# Side-chain edits in a minibinder against an FMN reductase

The target was the NAD(P)H-dependent FMN reductase from Umboniibacter.

Target sequence: MKILAFGASSSSTSINQQFACFTASAIADSFTAVSLKDFDCPLYSADEEAANGIPENALQFLGLINEADLLIISFAEHNGSYTAAYKNLFDWMSRHQQKVFSEKRVVLLATSPGPGGAQNVLKQAEASMPFFGASVLASFSLPSFYTSFSAEAFKLVTDEHFQRFDVFTTSVIEQL

Starting minibinder sequence: MTEEEKRIIERERKIAEAYLKSLLQQREAWRAREGSTGEIEARLRSIEQAIVNVRAWLAELAAL

Modelled complex:
């Protein structure tokens, strides 16, 4: 099983990148992790597409998606929605393959520094993924990342969050 | 140590081992890349730091 994990954010200190990797590590013995930071694209526009075509970085990222059996994506929330980096990359990929997630099973995550846990972007992703060909296996929001998760120990730091996460990952594994 | 504590420690060990395996694979993939050496070097430094951290955590878990 080929698993691709990434945070839907281009920050070099991405908490969503860390949470995606942590979740993939809890589900499987091995996975591929990528960063959106390595797949920069110019801002999508019809004029940009007409002049220069689809960026190679977008085609390469779509290739990673197409090779994967399972996607584990953690969404950062900007102003109640996707980050500009994720939306831009997605829009470019959709110009080549409208069903960006065609036949992919997906695990959707979100986390934030605050108590909201990025639930708005998570709900947006859950609602839209089937239109782009994905089967959503499960979703999980982790609020208050810096008090809920230890990067140094690579673990959830409270029993409550650990128990919730354990139930969630067990449910995902049962569907694989 | 209780059975629940043993289960938690084993799970944390498995998670750390899976993460380490992914980091080692990422390191080899970046070592094989051609292109900007500055970007490749920066990425490899980040991966190496994560490897150091997760190995330290594995050592702590083994001591429990």
């Amino acid at each position: 099983m080929k698993i691709l994990a990434f945070g839907a954010s281009s920050s070099s200190t991405s908490i969503n990148q860390q949470f995606a990797c942590f979740t993939a590590s809890a589900i499987a013995d091995s996975f591929t992790a990528v960063s959106l930071k390595d797949f920069d694209c110019p801002l999508y526009s019809a004029d940009e597409e007409a002049a220069n075509g689809i960026p190679e970085n977008a085609l390469q990222f779509l290739g990673l998606i197409n090779e994967a059996d399972l996607l584990i994506i953690s969404f950062a929330e900007h102003n109640g929605s996707y980050t500009a980096a994720y939306k831009n990359l997605f829009d470019w990929m959709s110009r080549h393959q409208q069903k960006v997630f065609s036949e992919k099973r997906v695990v959707l995550l979100a986390t934030s520094p605050g108590p909201g846990g990025a639930q708005n972007v998570l709900k947006q992703a859950e609602a839209s993924m089937p239109f782009f060909g994905a089967s959503v296996l499960a979703s999980f929001s982790l609020p208050s990342f810096y008090t809920s998760f230890s990067a140094e120990a690579f673990k959830l730091v409270t029993d409550e969050h650990f128990q919730r996460f354990d139930v969630f990952t067990t449910s995902v594994i049962e569907q694989l | 140590m209780t059975e629940e504590e043993k289960r938690i420690i084993e799970r944390e060990r498995k998670i750390a081992e899976a993460y380490l395996k992914s980091l080692l694979q990422q390191r080899e993939a970046w070592r094989a890349r051609e292109g900007s050496t500055g970007e490749i070097e920066a990425r490899l430094r980040s991966i190496e730091q994560a490897i150091v951290n997760v190995r330290a955590w594995l050592a702590e878990l083994a001591a429990l």

All structures and changes in binding described here were predicted by computation, and none was measured.

## Trial 1: A18G

A18, in helix 1 of the binder, lay against target S25 and D29. Removing its methyl group gave a variant that scored far below the starting design.

The glycine variant could not be placed reliably on the target. The edit probably cost both a small packing surface and some helix stability, since glycine makes a backbone more flexible. The starting design remained the current lead.

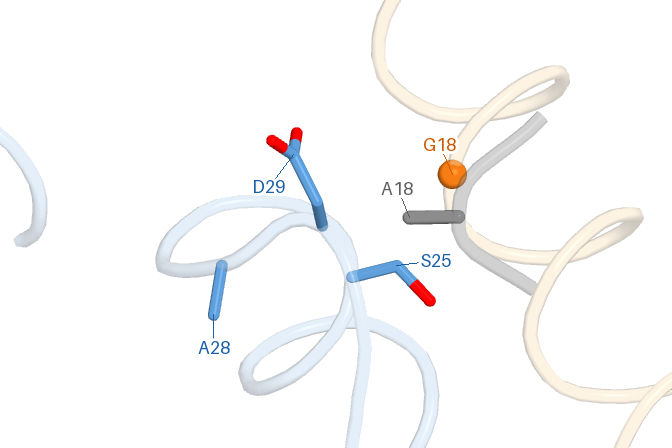
A18G beside target S25, A28 and D29, with the old side chain in gray, the new one in orange and target residues in blue. Only one of the repeated predictions is pictured each time, with dashes for its possible hydrogen bonds; the text goes by what most predictions agree on, which may be fewer bonds.

## Trial 2: Q26R

Farther along helix 1, binder Q26 rested on target A33. Its replacement by arginine came out behind the current lead in the prediction and was dropped.

R26 only grazed target A33. An alanine offers no partner for a positive charge, so the longer side chain may have been awkward to accommodate while gaining nothing.

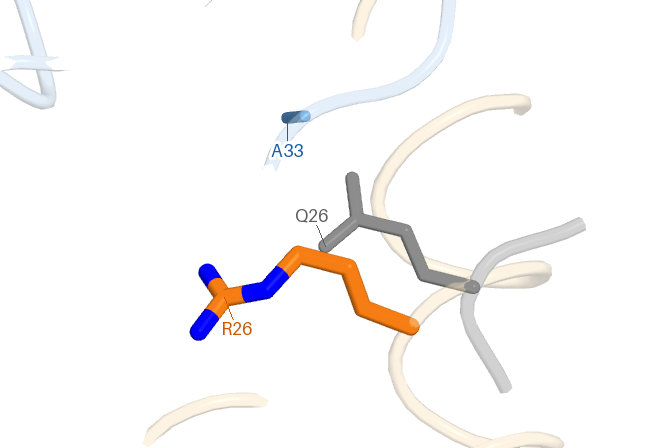
Q26R next to target A33.

## Trial 3: Y19N

The ring of binder Y19, in helix 1, contacted target C21 and F154. Exchanging it for asparagine was expected to hurt binding severely, and tyrosine stayed.

No dependable binding arrangement emerged. A short, polar amide was presumably a poor substitute for a broad aromatic ring against these nonpolar side chains.

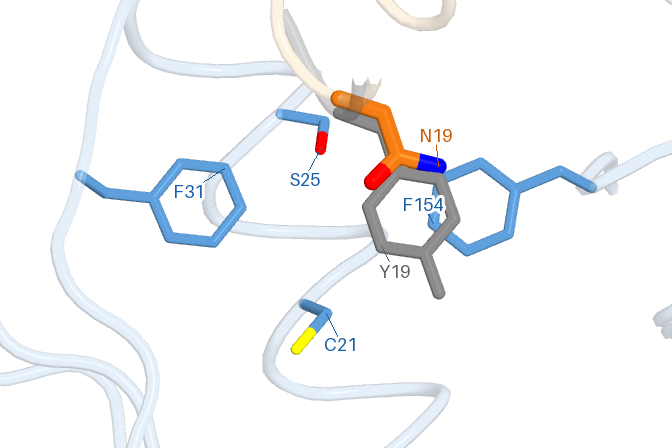
Y19N laid onto the earlier design's pose, with target C21, S25, F31 and F154.

## Trial 4: R11Q

Binder R11, in helix 1, leaned on target F162, formed a salt bridge with D166 and hydrogen-bonded to T169. With glutamine there, the design scored far below the current lead and was set aside.

Its position on the target was uncertain. Arginine combines a long stem for packing with a charged tip that donates hydrogen bonds, and glutamine probably lacked the reach and chemistry to serve the same partners.

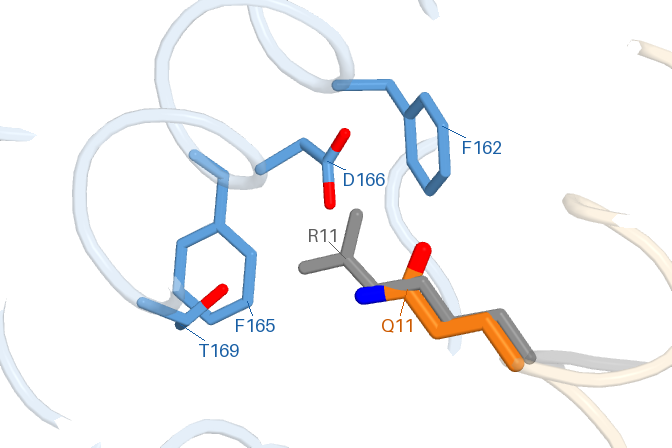
R11Q among target F162, F165, D166 and T169.

## Trial 5: A18V

This edit put valine in place of binder A18, the helix 1 residue lying against target S25 and D29. The variant came out far ahead in the prediction and became the current lead, so later trials carried V18.

Valine kept the alanine's contacts and also reached target F31. Elsewhere, binder R7 gained a salt bridge with target D166. The extra methyl groups likely filled space beside the phenylalanine and seated the helix better. Together with the glycine result, this suggested that the site rewarded a modest amount of nonpolar bulk.

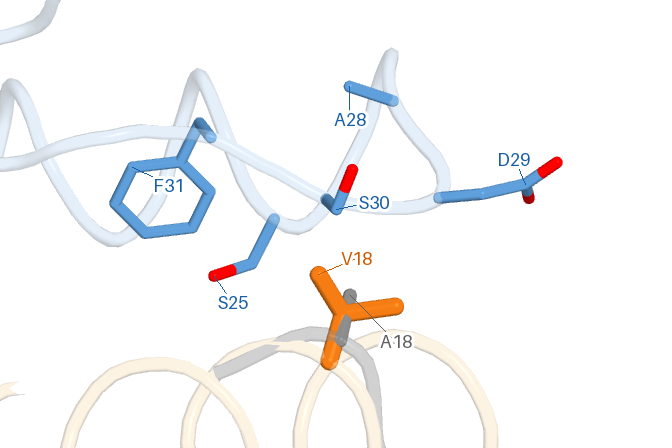
A18V with target S25, A28, D29, S30 and F31.

## Trial 6: I8S

In the current lead, binder I8 sat early in helix 1 against target F162. A serine at this position scored about level with the lead, and isoleucine was retained.

S8 had no lasting contact with the target. Binder R7 lost its salt bridge to target D166, binder R11 its packing against that aspartate, and binder W57 its packing against target K155. The contacts did not explain why these losses cost so little.

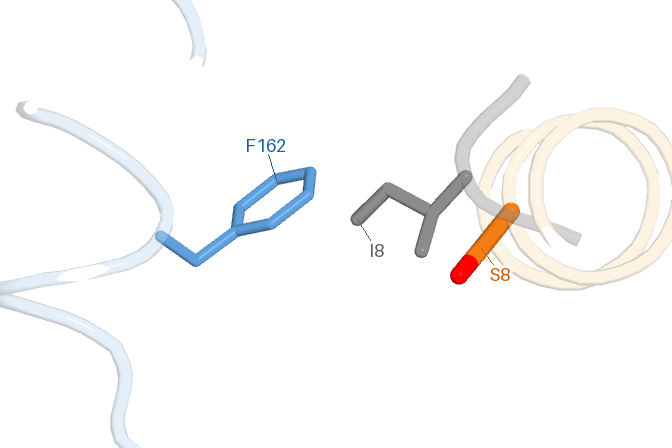
I8S beside target F162.

## Trial 7: K21Y

Binder K21, in helix 1, only brushed target D29 and S30. Changing it to tyrosine was expected neither to help nor to hurt, and the current lead stood.

Y21 settled against target S30. A small, polar loop residue offers little nonpolar surface for a ring to bury, which may be why the closer contact brought no advantage.

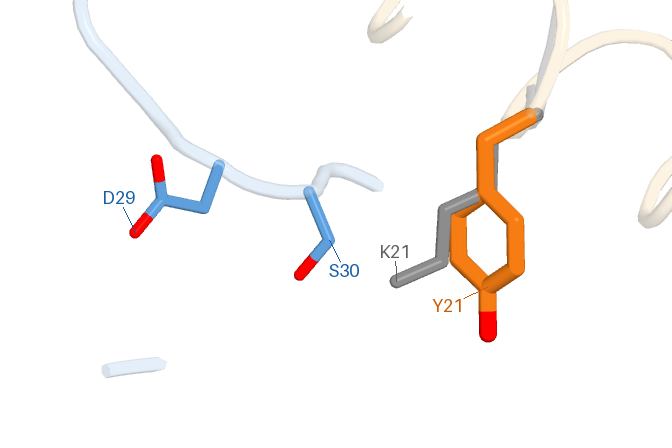
K21Y near target D29 and S30.

## Trial 8: Q26S

Binder Q26 made only a glancing contact with target A33 in the current lead. Shortened to serine, it gave a design that came out about even in the prediction and was not adopted.

S26 made no consistent contact with the target. The glutamine apparently contributed little in this background. The earlier arginine penalty may thus have reflected added bulk or charge, although that trial preceded A18V.

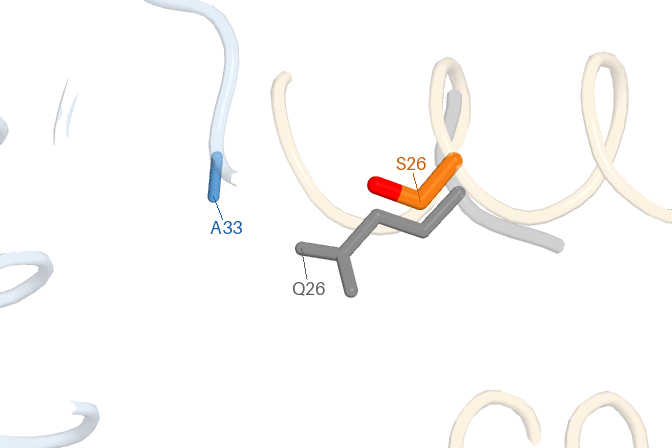
Q26S alongside target A33.

## Trial 9: R43V

In helix 2, binder R43 formed a salt bridge with target D38. The valine variant scored below the current lead, which kept its arginine.

V43 merely skimmed target S12. Being short and uncharged, valine could not pair with the aspartate, and the missing salt bridge was the likeliest cause of the decline.

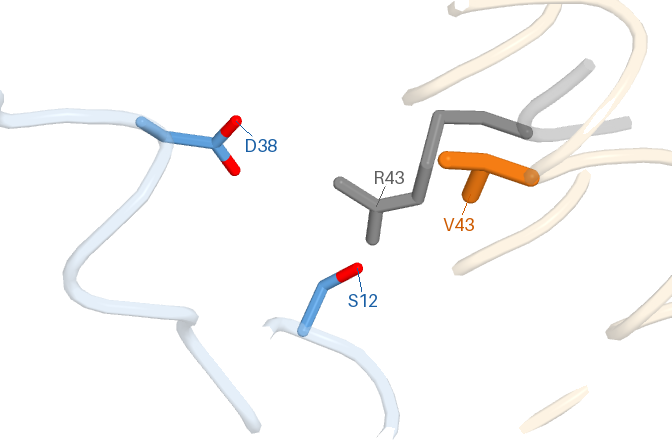
R43V with target S12 and D38.

## Trial 10: R43H

Binder R43, the salt-bridge partner of target D38, was next changed to histidine. This edit was expected to hurt binding and was not carried forward.

H43 found no stable partner on the target. Histidine is polar, but shorter than arginine and mostly uncharged near neutral pH. Both edits at this position therefore pointed to a need for reach and positive charge.

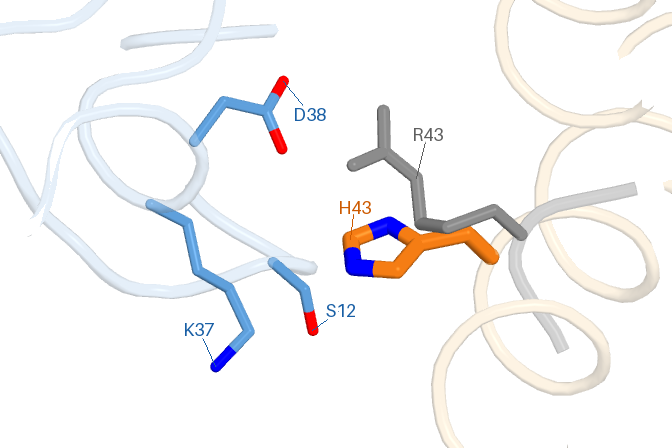
R43H near target S12, K37 and D38.

## Trial 11: I15L

Binder I15, in the middle of helix 1, nestled among target F22, S25, A26 and F154. Substituting its isomer leucine left the design far behind the current lead in the prediction, and I15 was kept.

L15 touched the same target residues, but contacts shifted elsewhere. Binder R7 lost its salt bridge with target D166, and binder R11 its hydrogen bond to target T169. Meanwhile, target D38 gained a salt bridge from binder R33 and was no longer near the like-charged binder E39. Moving the side-chain branch outward may have displaced the helix at a cost those gains could not offset.

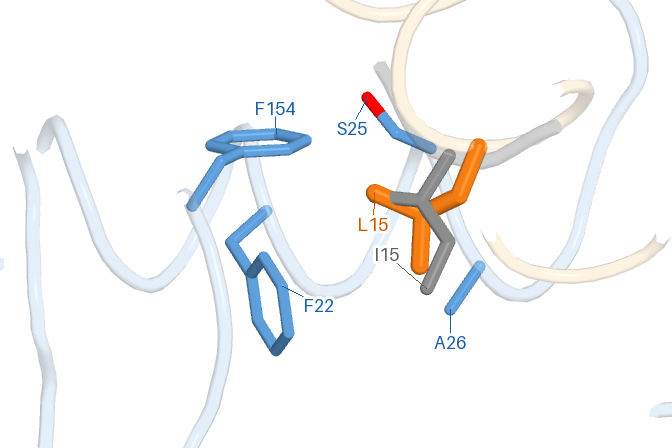
I15L among target F22, S25, A26 and F154.

## Trial 12: Y19V

Valine was introduced at binder Y19, whose ring lay against target C21 and F154. The resulting design scored far below the current lead and was discarded.

V19 kept target F154 and exchanged C21 for F22. Binder I15 lost target F154, binder R43 its salt bridge with target D38, and binder W57 its hydrogen bond to the target A153 backbone. In return, binder R11 hydrogen-bonded to the target A26 backbone, while binder E12 and N53 met target F162 and E152, respectively. As with asparagine, the smaller residue probably could not fill the ring's space, and being nonpolar was not enough.

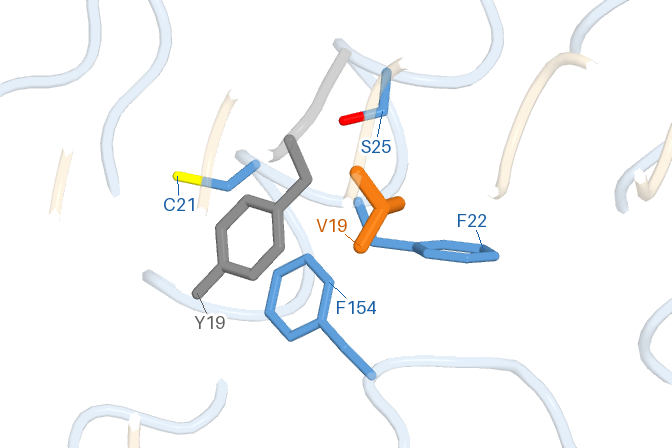
Y19V with target C21, F22, S25 and F154.

## Trial 13: K21H

Histidine replaced binder K21, which lightly touched target D29 and S30. The prediction put the variant roughly level with the current lead, so lysine remained.

H21 had just a faint contact with target S30. Since lysine, tyrosine and histidine all fared alike, this position appeared to lie on a tolerant rim of the interface.

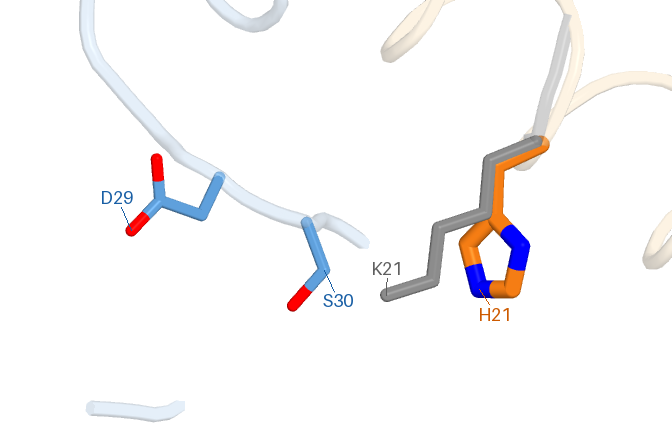
K21H beside target D29 and S30.

## Trial 14: V18E

Binder V18, which fitted against target S25, D29 and F31, was changed to glutamate. The edit was expected to hurt binding greatly, and the current lead kept valine.

The prediction yielded no trustworthy placement for this variant. A carboxylate here would probably be repelled by target D29 and partly deprived of water beside target F31, consistent with a preference for a compact nonpolar residue.

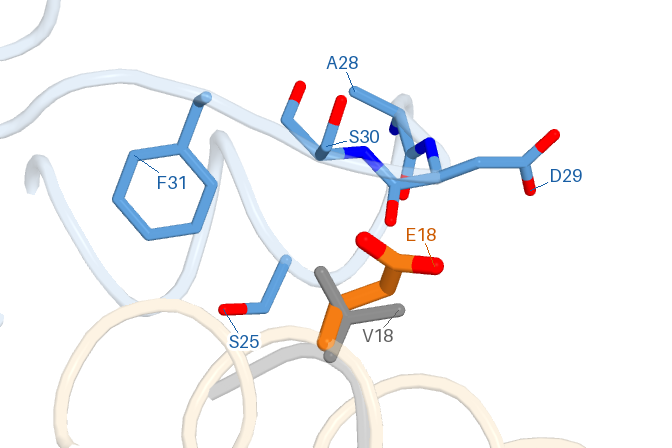
V18E laid onto the earlier design's pose, with target S25, A28, D29, S30 and F31.

## Trial 15: R11E

In the current lead, binder R11 lay against target F162 and D166, with a salt bridge to D166 and a hydrogen bond to T169. Reversing its charge with glutamate gave a design that scored below the lead and was not kept.

E11 did no more than graze target A26. Binder R7 also lost its salt bridge with target D166, and binder I8 left target F162. Loss of the arginine's combined interactions plausibly accounted for both edits at position 11, but the contacts did not explain why glutamate cost less than glutamine. The two were made in different backgrounds, with V18 present only here.

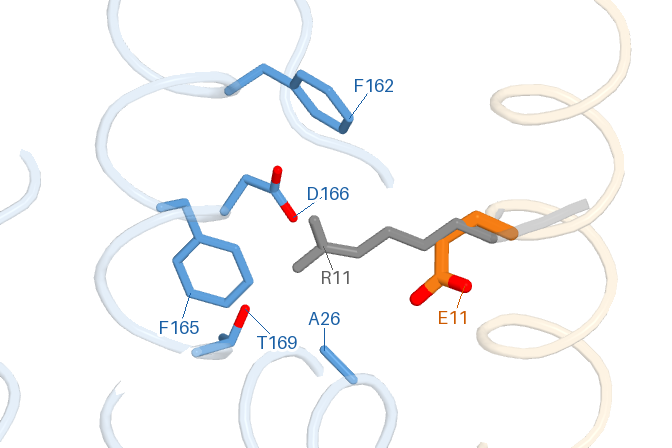
R11E with target A26, F162, F165, D166 and T169.

## Trial 16: N53H

Binder N53, in helix 2, was in marginal contact with target E152. With histidine in its place, the design scored about the same, and the current lead was unchanged.

H53 touched target E152 just as lightly. Neither side chain seemed to engage this loop residue closely enough for the exchange to matter.

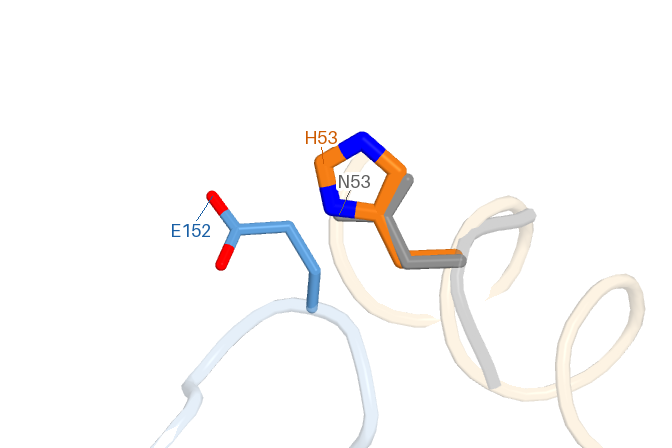
N53H next to target E152.

## Trial 17: I15W

Tryptophan was placed at binder I15, in the patch formed by target F22, S25, A26 and F154. This variant came out far behind the current lead in the prediction, and isoleucine stayed.

W15 retained target F22, S25 and A26, lost F154 and extended to F162 and F165. Binder R7 lost its salt bridge with target D166, while binder R11 lost its packing against target D166 and its hydrogen bond to T169. The large ring likely pushed these arginines out of position. Leucine had disturbed the same residues, suggesting that this site depended on shape as well as nonpolar character.

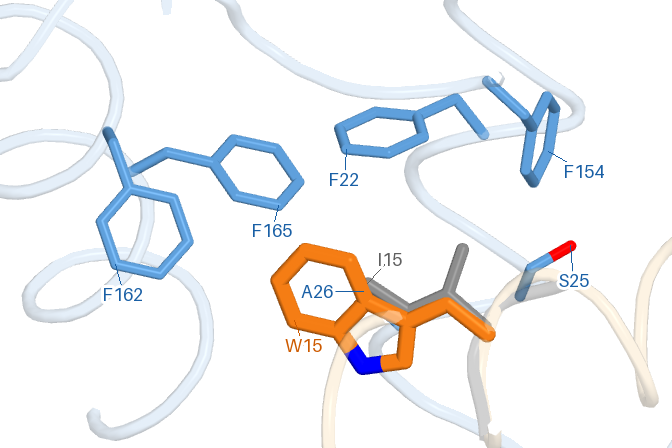
I15W among target F22, S25, A26, F154, F162 and F165.

## Trial 18: S22H

Binder S22, one helical turn beyond V18, rested against target F31. The histidine variant scored above the current lead and replaced it.

H22 contacted both F31 and A33 of the target. Binder R11 gained a hydrogen bond to the target A26 backbone, and binder E12 and N53 came to rest on target F162 and E152, respectively. Packing was lost between binder R11 and target D166, although their salt bridge persisted, and between binder W30 and target D38. The ring probably helped by covering more surface than serine could, since the same distant gains had accompanied Y19V without rescuing it.

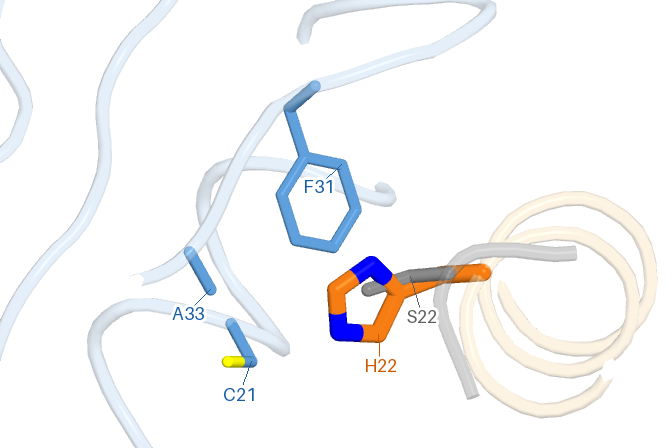
S22H with target C21, F31 and A33.

## The design carrying A18V and S22H

The best design overall combined A18V and S22H. It scored far above the starting design, and its interface was predicted with confidence.

Final minibinder sequence: MTEEEKRIIERERKIAEVYLKHLLQQREAWRAREGSTGEIEARLRSIEQAIVNVRAWLAELAAL

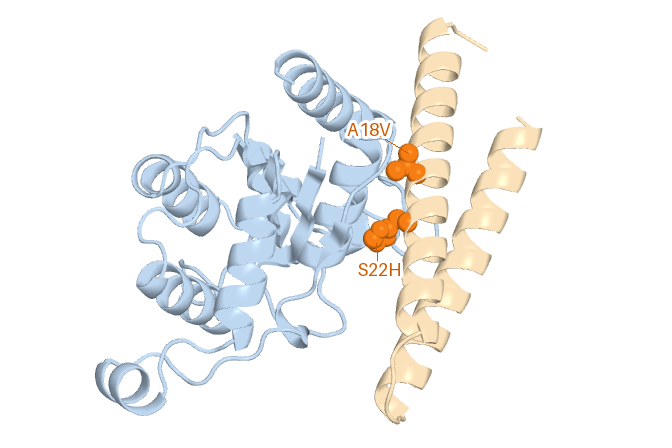
The whole final complex, with the target in pale blue, the binder in pale orange and the side chains from A18V and S22H as orange spheres.

## What the predictions favored against this target

Binder helix 1 carried the core of the interface. The predictions favored isoleucine at binder position 15, against target F22, S25, A26 and F154, and a large aromatic residue, tyrosine, at position 19 against target F154. They preferred compact, nonpolar valine at position 18, reaching target F31, and histidine over serine at position 22, spanning target F31 and A33.

On either side of this core, long, positively charged side chains were favored: binder R11 for target F162, D166 and T169, and binder R43 for target D38. Binder positions 8, 21 and 53 tolerated the edits tried, as did position 26 with serine.

The binder edits to avoid, according to the predictions, were reshaping or enlarging I15, placing glycine or a negative charge at position 18, shrinking Y19, replacing R11 or R43 with shorter residues lacking their charge, and putting arginine at position 26.